Nanobody design against a RelE/ParE family toxin from Paludibaculum

Target, a type II toxin-antitoxin system RelE/ParE family toxin (possibly one domain of it): MDFHFADRALERLYTHNEGASKYPAEVVRLFLRRVRHIESAQDIRDLRTPRSLHFEKLSGKLAGLCSLRLNDQCRLIFSEEETKAGKGIAIREISKHYGD
Starting nanobody (VHH): QVQLVESGGGLVQPGGSLRLSCVASGFTIRFFNMNWFRQAPGKEREFVAGVQWNDGATYYADSVKGRFTVSRDDAKNTVYLQMNSLKPEDTGVYYCKREGLLSGDDLWGQGTQVTVSS

Folding the sequences together gives this model.
């Protein structure tokens, strides 16, 4: 799927490993792996189907956002975007606070 | 560098107007809720106005409703605060904020001073 980063810090983490010390090393590895999953997906169903990804559509004040699990404490937050070429992914945030 | 830079503050007479700008660098404001806060001397920082990312809905503190207008220019990656009918009570440092999504990690600018002299 086409994707981009809404935040340049996440882009540079992916492309250059910049700012990796902000996160546990495990979180950085899982972030890179999840972005590669998004890159190789044909559409959103490839992200929704694997149970290990724990795909969620968020609701309420977070409506329009989706998440994928990184580990027990972190999720990757993104949204689907409509483009002239079709659907894409905007990667928005690594959340350090999982489920309260 | 991910940052917010406010500008447009200054000294103005009561009843006057100012337009504040908040320029975002290193991220796309279209994807985030953006807010204005202010802090008067000796007081805590308080909410002023905001604009939601998904539908562009705007909302205001009661003290500024009808006088202030928040807007967003996605092409310039900038949020504005138009302040009309200014009062001495509006004096303070005005801060732009990018609201954190799930994590609550807010991003703040350094602020711009607004002084309404009586």
């Amino acid at each position: 799927m086409d994707f981009h980063f809404a935040d340049r810090a996440l882009e540079r983490l992916y492309t250059h490993n910049e700012g990796a010390s902000k996160y546990p090393a495990e979180v950085v590895r899982l972030f890179l792996r999840r972005v590669r999953h998004i890159e190789s997906a044909q559409d959103i169903r490839d992200l929704r189907t694997p149970r290990s990804l724990h795909f969620e559509k968020l609701s309420g004040k977070l409506a329009g956002l989706c998440s994928l699990r990184l580990n027990d404490q972190c999720r990757l937050i993104f949204s689907e975007e409509e483009t002239k070429a079709g659907k894409g992914i905007a990667i928005r945030e690594i959340s350090k606070h999982y489920g309260d | 560098q991910v940052q917010l830079v406010e500008s447009g503050g200054g000294l103005v007479q009561p009843g006057g107007s100012l337009r504040l700008s908040c320029v975002a660098s290193g991220f796309t404001i279209r994807f985030f809720n953006m807010n204005w806060f202010r802090q008067a001397p000796g007081k805590e920082r308080e909410f002023v106005a905001g604009v939601q990312w998904n539908d562009g809905a705007t909302y205001y503190a009661d003290s500024v409703k009808g006088r202030f207008t928040v807007s967003r220019d996605d092409a310039k990656n900038t949020v504005y605060l138009q302040m009309n009918s200014l009062k001495p009570e509006d004096t303070g440092v005005y801060y732009c904020k990018r609201e954190g999504l799930l994590s609550g990690d807010d991003l703040w600018g350094q602020g711009t001073q607004v002084t309404v002299s009586s």

No binding experiment stands behind this page: the structures are modelled, and so is every effect on binding. Residues are numbered sequentially along each chain as shown, so the nanobody numbers need not match antibody numbering schemes. In toxin-antitoxin systems, a partner antitoxin normally keeps the toxin in check.

The site on the target combines helix residues R8, A9, R12 and K22 with strand residues H4, I77, S79, E80, E81 and A90 through S95, plus nearby loops that include A6, D7 and L58 to L65. It is a mixed surface. Greasy patches around A6, L62, L65 and I77 sit among basic residues (R8, R12, R92) and acidic ones (D7, E81, E93).

In the starting model, the nanobody's CDR1 covers H4, A6, D7, E81, A90 and R92, and its backbone at G26 and T28 pairs with the backbone of target R8 and A6. R30, also in CDR1, forms a salt bridge with E81. W53 in CDR2 rests on G64, L65 and R92. CDR3 brings R98 to D7 and lays L101, L102 and S103 along E93 and S95. Each candidate below changes the template, meaning the best design so far.

The first candidate carries two mutations, F31W in CDR1 and L102H in CDR3. In the template, F31 lies against target H4, A6, E81, A90 and R92, with a backbone H-bond to R92. L102 sits against L62, I77 and S95, with a backbone H-bond to E93. The F31W/L102H variant is predicted to lose affinity for the target, so the template stays as it is. The model gives neither new side chain a clear placement. Histidine is more polar than leucine and may suit the greasy L62/I77 patch less well, but the pair doesn't show which mutation is responsible.

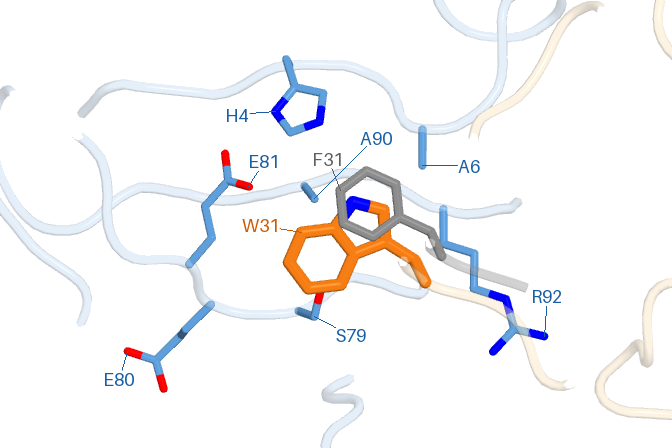
Close-up of F31W, with the old side chain in gray, the new one in orange and target residues H4, A6, S79, E80, E81, A90 and R92 in blue. Each close-up shows one of several predicted models, with close polar atoms joined by dashes; the discussion ignores those that don't recur across predictions.

L102F changes position 102 alone, replacing the leucine that touches target L62, I77 and S95. In simulations of the complex, the L102F variant is predicted to bind less favorably than the template, and L102 is kept. Where the phenylalanine goes is uncertain. It is as greasy as the site could ask for, so size is the likelier problem: a ring may be too bulky for the space leucine fills.

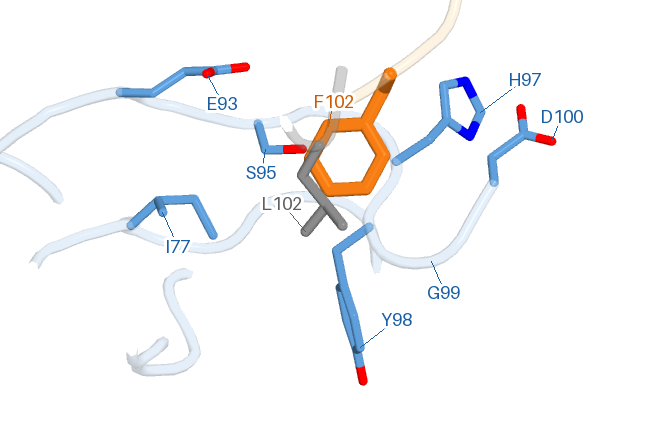
Close-up of L102F with target residues I77, E93, S95, H97, Y98, G99 and D100.

F32D puts an acid in CDR1 where F32 rests on target A6. The predicted grip of the F32D variant on the target loosens, and the mutation is dropped. No reliable contacts can be read for D32. A charged side chain probably makes a poor substitute for an aromatic one against a small, nonpolar alanine.

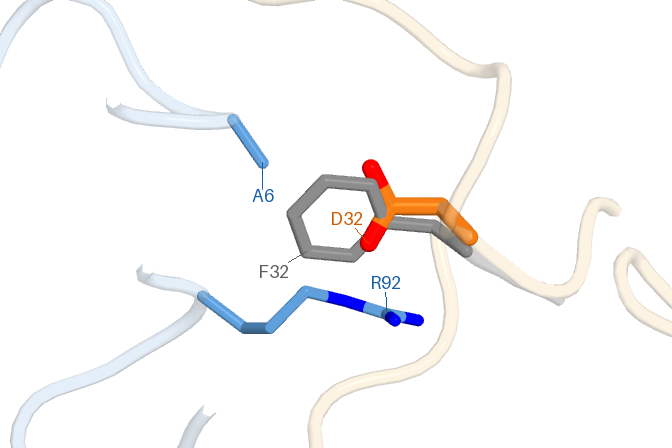
Close-up of F32D, laid onto the earlier design's pose, with target residues A6 and R92.

F31G strips the side chain from position 31, where the phenylalanine reaches H4, A6, E81, A90 and R92 on the target. Tagged F31G, the binder is now expected to bind the target less readily, and F31 remains in the template. The model is unsure how the altered loop sits. The simplest inference is that glycine has no side chain to cover that broad patch.

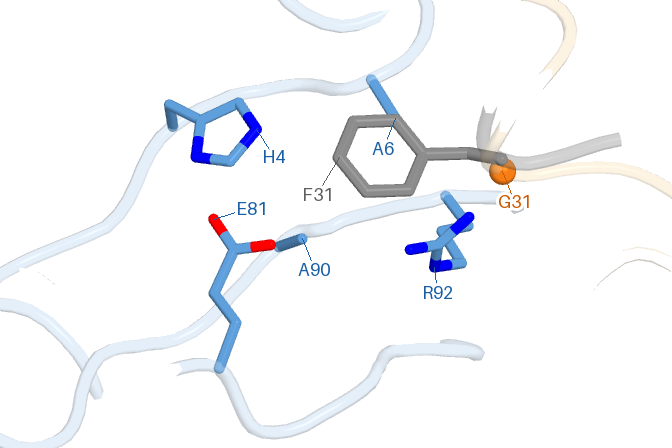
Close-up of F31G with target residues H4, A6, E81, A90 and R92.

The next candidate combines F31I and L102M, swapping the phenylalanine over H4, A6, E81, A90 and R92 and the leucine over L62, I77 and S95 for other nonpolar side chains. The F31I/L102M variant is predicted to lose affinity for the target, and neither mutation is carried forward. Neither new residue settles into a trustworthy position. Isoleucine keeps the greasiness of F31 but not its flat ring, which may matter here; the share due to L102M can't be separated.

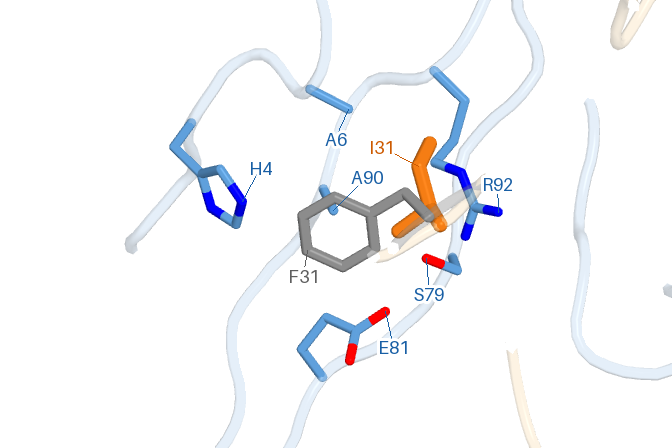
Close-up of F31I, laid onto the earlier design's pose, with target residues H4, A6, S79, E81, A90 and R92.

L102D and S103D place two acids side by side in CDR3. L102 covers target L62, I77 and S95, while S103 H-bonds to E93 and touches S95. In simulations of the complex, the L102D/S103D variant is predicted to bind less favorably than the template, which is left unchanged. The new contacts are unresolved. Two negative charges close to target E93 would be expected to repel it, though the pair doesn't say which aspartate hurts more.

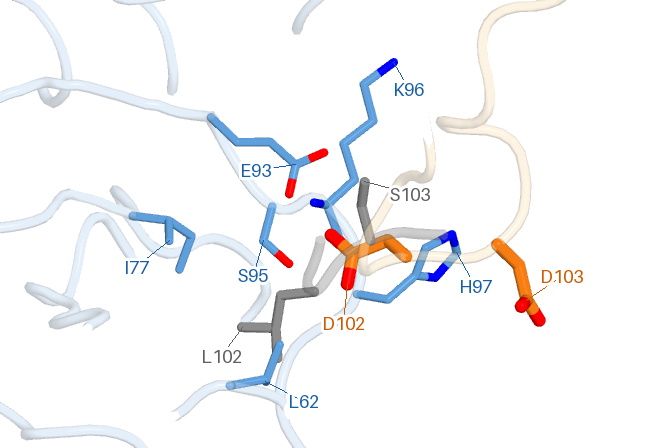
Close-up of L102D and S103D, laid onto the earlier design's pose, with target residues L62, I77, E93, S95, K96 and H97.

F31P comes together with N54G in CDR2. F31 has the broad contact with H4, A6, E81, A90 and R92 already described, whereas N54 only grazes target A63. The predicted grip of the F31P/N54G variant loosens, and both residues revert. Their new positions are not clear in the model. Proline is smaller than phenylalanine and lacks its aromatic ring, a plausible reason for the loss, but N54G is not tested apart from it.

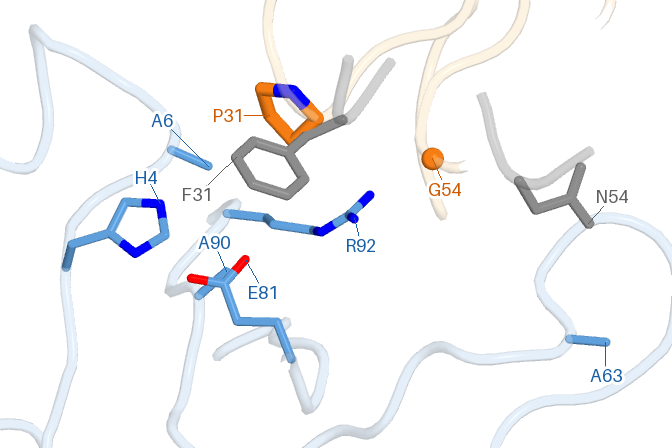
Close-up of F31P and N54G with target residues H4, A6, A63, E81, A90 and R92.

L102Y offers position 102 a ring with a hydroxyl group, in place of the leucine against L62, I77 and S95. Tagged L102Y, the binder is now predicted to bind the target less readily, so leucine stays. The tyrosine has no dependable placement. As with L102F, a bulky ring is a likely misfit, and here the hydroxyl also adds polarity beside greasy residues.

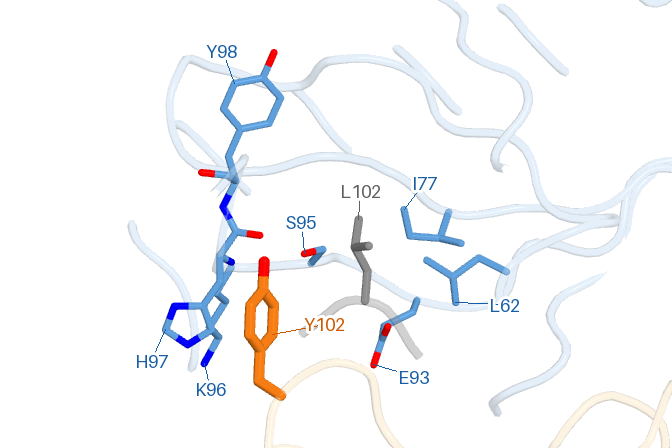
Close-up of L102Y, laid onto the earlier design's pose, with target residues L62, I77, E93, S95, K96, H97 and Y98.

F31D tries an acid at the CDR1 position that covers H4, A6, E81, A90 and R92. The F31D variant is predicted to lose affinity for the target, and the template keeps F31. What D31 touches can't be told with confidence. Target R92 might have welcomed a negative charge, but E81 is also close by, and the aromatic surface is gone.

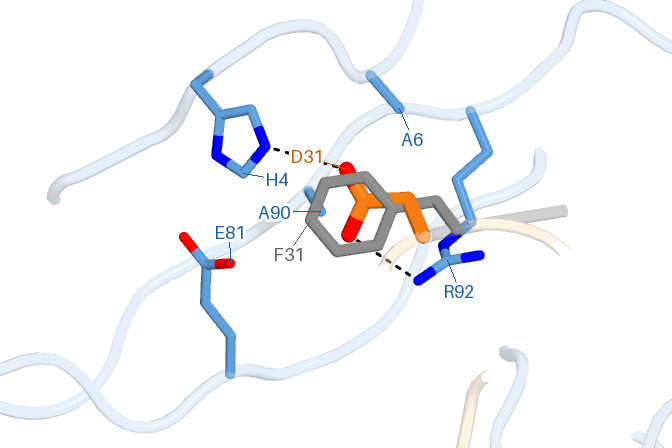
Close-up of F31D with target residues H4, A6, E81, A90 and R92.

R98K swaps one basic residue for another in CDR3, where R98 forms a salt bridge with target D7. In simulations of the complex, the R98K variant is predicted to bind less favorably than the template, and the arginine is retained. The model doesn't show a firm position for the lysine. Since the positive charge is still there, charge alone can't explain the result; arginine's larger charged group, with more ways to H-bond, may serve D7 better.

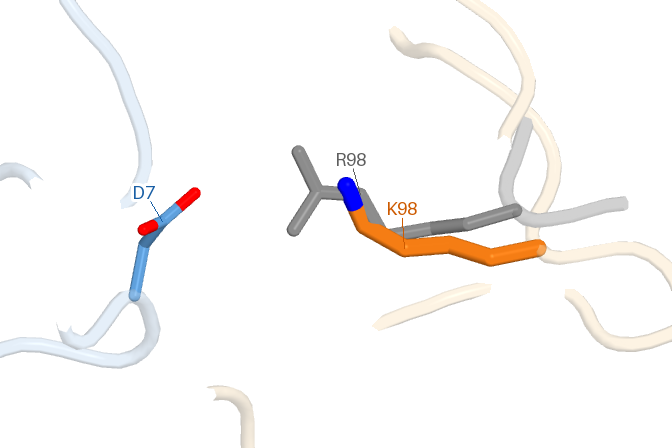
Close-up of R98K with target residue D7.

F27Y adds a hydroxyl group to the CDR1 phenylalanine that lies against target D7. The predicted grip of the F27Y variant loosens, and F27 is kept. The new side chain's contacts are uncertain. The added hydroxyl may be awkward to accommodate at this spot, but no contact confirms that.

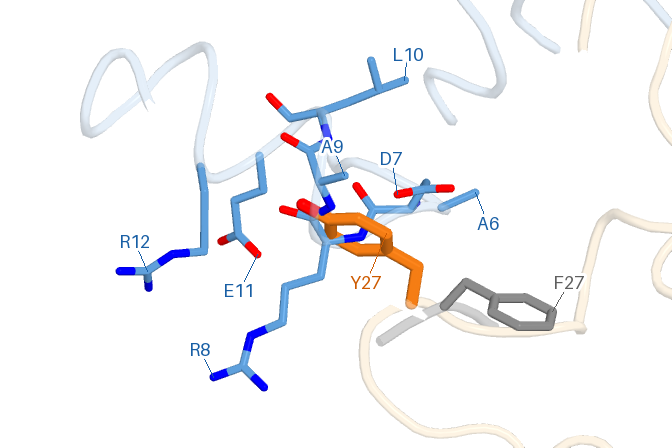
Close-up of F27Y, laid onto the earlier design's pose, with target residues A6, D7, R8, A9, L10, E11 and R12.

G26D gives a side chain to a CDR1 position that has none. G26 meets the target only through a backbone-to-backbone H-bond with R8. Tagged G26D, the binder is now predicted to bind the target more readily, and D26 is carried forward into the template. The backbone H-bond survives, while the new side chain lies against R8 and forms a salt bridge with R12. An acid facing two basic residues is a natural charge match and probably accounts for the gain.

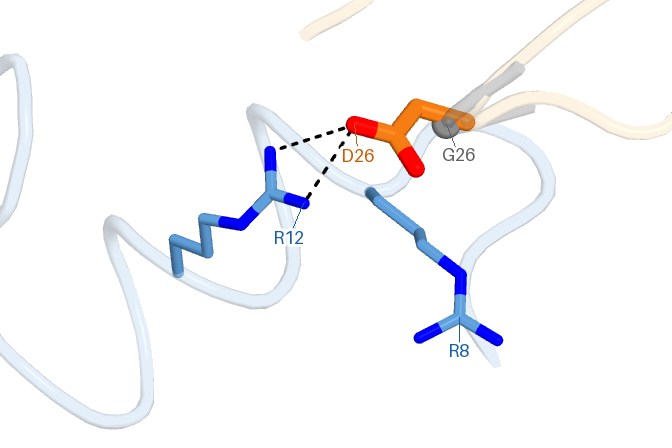
Close-up of G26D with target residues R8 and R12.

On the template with D26, the next candidate joins F32M in CDR1 to L101I in CDR3. F32 rests on target A6; L101 touches L62, L65, I77, R92 and E93 and has a backbone H-bond to E93. The F32M/L101I variant is predicted to lose a great deal of affinity for the target, and neither mutation is kept. Neither new side chain is placed convincingly. Both stay nonpolar, so the cause more likely lies in shape than in greasiness, and the pair leaves the blame shared.

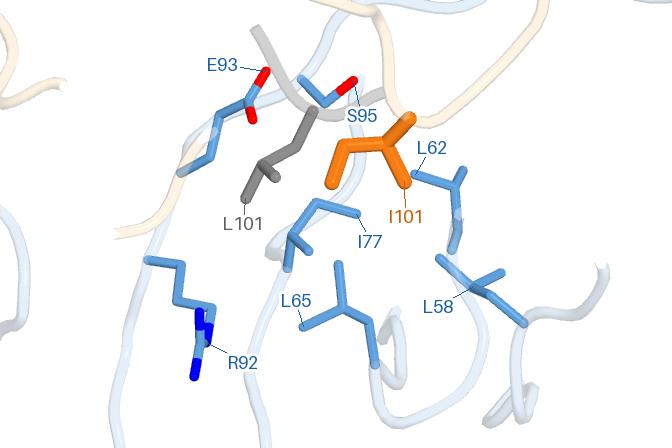
Close-up of L101I with target residues L58, L62, L65, I77, R92, E93 and S95.

W53R replaces a large aromatic residue in CDR2 with a basic one. W53 covers target G64, L65 and R92. In simulations of the complex, the W53R variant is predicted to bind far less favorably than the template, and the tryptophan stays. The arginine's position is unclear. A positive charge near target R92 would tend to be repelled, and the broad nonpolar surface of tryptophan is lost as well.

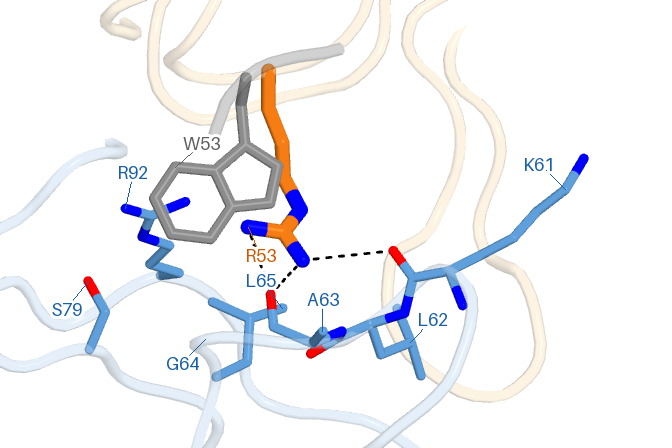
Close-up of W53R with target residues K61, L62, A63, G64, L65, S79 and R92.

F27Y is now made on the template that contains D26. F27 still lies against target D7. The predicted grip of this F27Y variant loosens markedly, and phenylalanine remains at 27. The tyrosine again lacks a clear placement. The presence of D26 doesn't rescue the mutation, which fits the idea that an extra hydroxyl is unwelcome here.

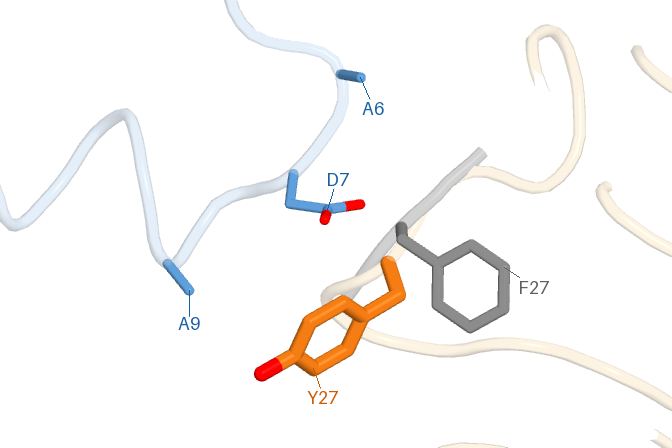
Close-up of F27Y with target residues A6, D7 and A9.

F32Y makes the same kind of change, phenylalanine to tyrosine, at the CDR1 position resting on A6. Tagged F32Y, the binder is now predicted to bind the target more readily, and Y32 joins D26 in the template. Y32 keeps the contact with A6, and its side chain H-bonds to the backbone of target R92. In CDR3, S103 gains H-bonds to S95 and to the backbone of H97, and G104 gains a backbone H-bond to E93. Tyrosine seems to suit this spot because it keeps the ring and adds a polar group that finds a partner.

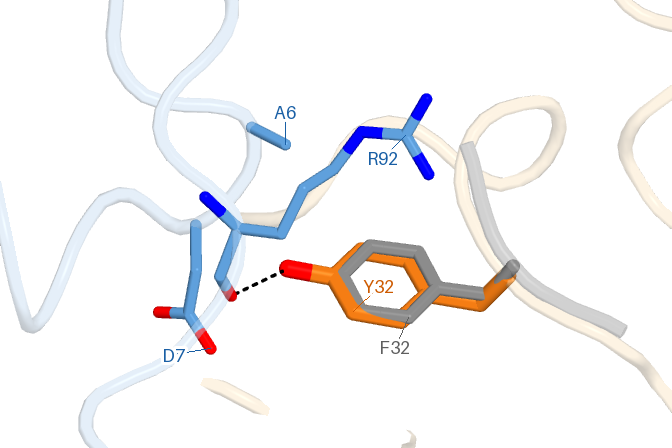
Close-up of F32Y with target residues A6, D7 and R92.

F31W returns, this time with G100L in CDR3. F31 covers H4, A6, E81, A90 and R92, and G100 just skims target E93. The F31W/G100L variant is predicted to gain affinity for the target, and both mutations enter the template. W31 keeps all the old contacts, including the backbone H-bond to R92, and adds S79; L100 now rests on E93. L101 reaches L62, and S103 H-bonds to E93 through both backbone and side chain. There are costs: the salt bridge from R30 to E81 goes, as do the W53 contact with L65 and the L101 contact with R92. Greater nonpolar surface at both positions may outweigh them, but neither mutation is isolated.

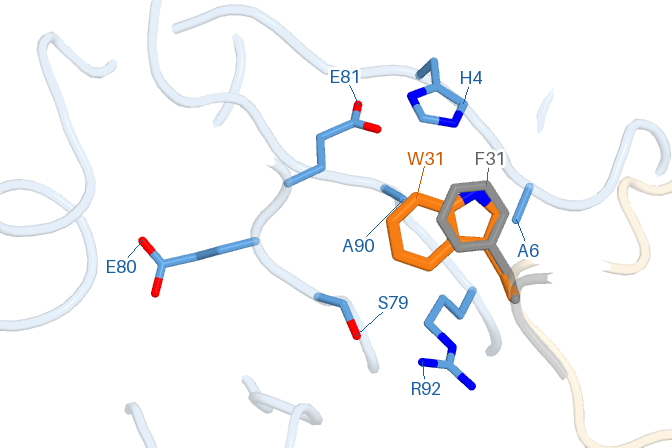
Close-up of F31W with target residues H4, A6, S79, E80, E81, A90 and R92.

W31F and W53F shrink two tryptophans to phenylalanines. In the template, W31 covers H4, A6, S79, E81, A90 and R92, and W53 covers G64 and R92. In simulations of the complex, the W31F/W53F variant is predicted to bind far less favorably than the template, which keeps both tryptophans. F31 gives up S79, while F53 trades G64 for L65. The R30 salt bridge with E81 and a backbone H-bond from L101 to E93 return, but the salt bridges from D26 to R8 and from D105 to K96 disappear. Lost charge pairs and smaller aromatic surfaces may both contribute.

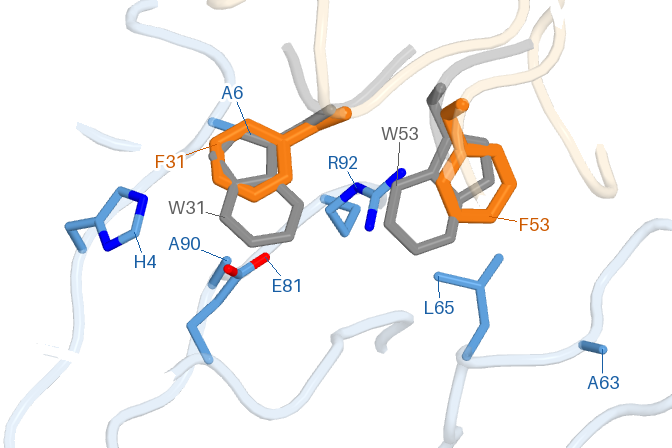
Close-up of W31F and W53F with target residues H4, A6, A63, L65, E81, A90 and R92.

W31F also appears with Y32F, which removes the tyrosine hydroxyl. W31 has the same broad contact as before, and Y32 rests on A6 while its side chain H-bonds to the backbone of R92. The predicted grip of the W31F/Y32F variant loosens greatly, and neither mutation is adopted. F31 loses S79, and F32 keeps A6 but not the H-bond. W53 regains L65 and L102 touches S95, yet L101 loses L65 and S103 loses its side-chain H-bond to E93. The missing polar contacts are a reasonable explanation, though the two mutations can't be weighed separately.

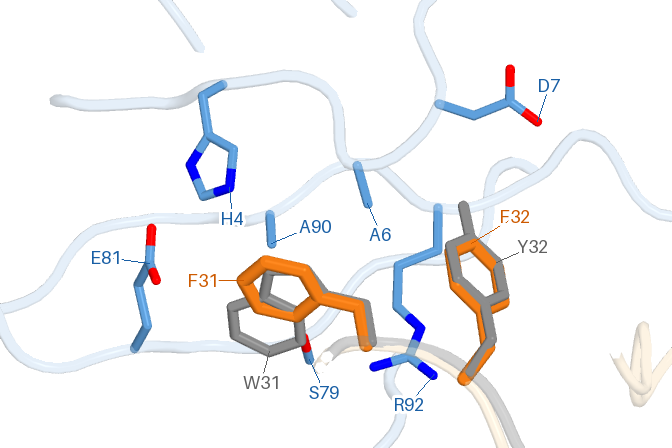
Close-up of W31F and Y32F with target residues H4, A6, D7, S79, E81, A90 and R92.

The best design overall is therefore the F31W/G100L candidate, which carries G26D, F32Y, F31W and G100L together. It is predicted to bind far better than the starting nanobody.

Final nanobody: QVQLVESGGGLVQPGGSLRLSCVASDFTIRWYNMNWFRQAPGKEREFVAGVQWNDGATYYADSVKGRFTVSRDDAKNTVYLQMNSLKPEDTGVYYCKRELLLSGDDLWGQGTQVTVSS

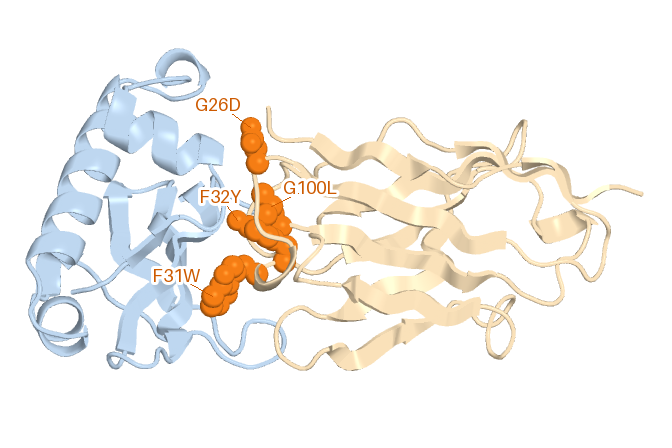
The whole final complex, with the target in pale blue, the binder in pale orange and the side chains that differ from the start as orange spheres.

Taken together, the predictions favor a binder that matches this target's charges and covers its nonpolar patches with well-shaped side chains. At 26, an acid suits target R8 and R12, and G26D shows this on its own. At 98, arginine is preferred opposite D7; lysine is not predicted to be an equal substitute.

At 31, a large aromatic side chain is the best-supported choice over H4, A6, E81, A90 and R92. Glycine and aspartate are each predicted to do worse alone, as are isoleucine and proline in pairs. Tryptophan is in the best design, but its advantage over phenylalanine is never isolated: the predictions go against it beside L102H and for it beside G100L. At 32, tyrosine is favored for combining contact with A6 and an H-bond to the R92 backbone. At 27, plain phenylalanine is preferred, so a tyrosine predicted to help at one position can be predicted to hurt a few residues away.

At 53, tryptophan looks valuable and arginine is strongly disfavored; phenylalanine is tried only alongside W31F. In CDR3, leucine at 102 is the safest choice over L62 and I77, since phenylalanine and tyrosine each weaken predicted binding alone, and histidine, methionine and aspartate do so in pairs. Leucine at 101 and serine at 103 also appear worth keeping, but their replacements are tested only in combination. Leucine at 100 is promising on the same terms. D105, which pairs with K96 in the final model, is never varied.

The main things the predictions advise against are acids close to E81 or E93, a positive charge at 53 near R92, and bulky rings at 102.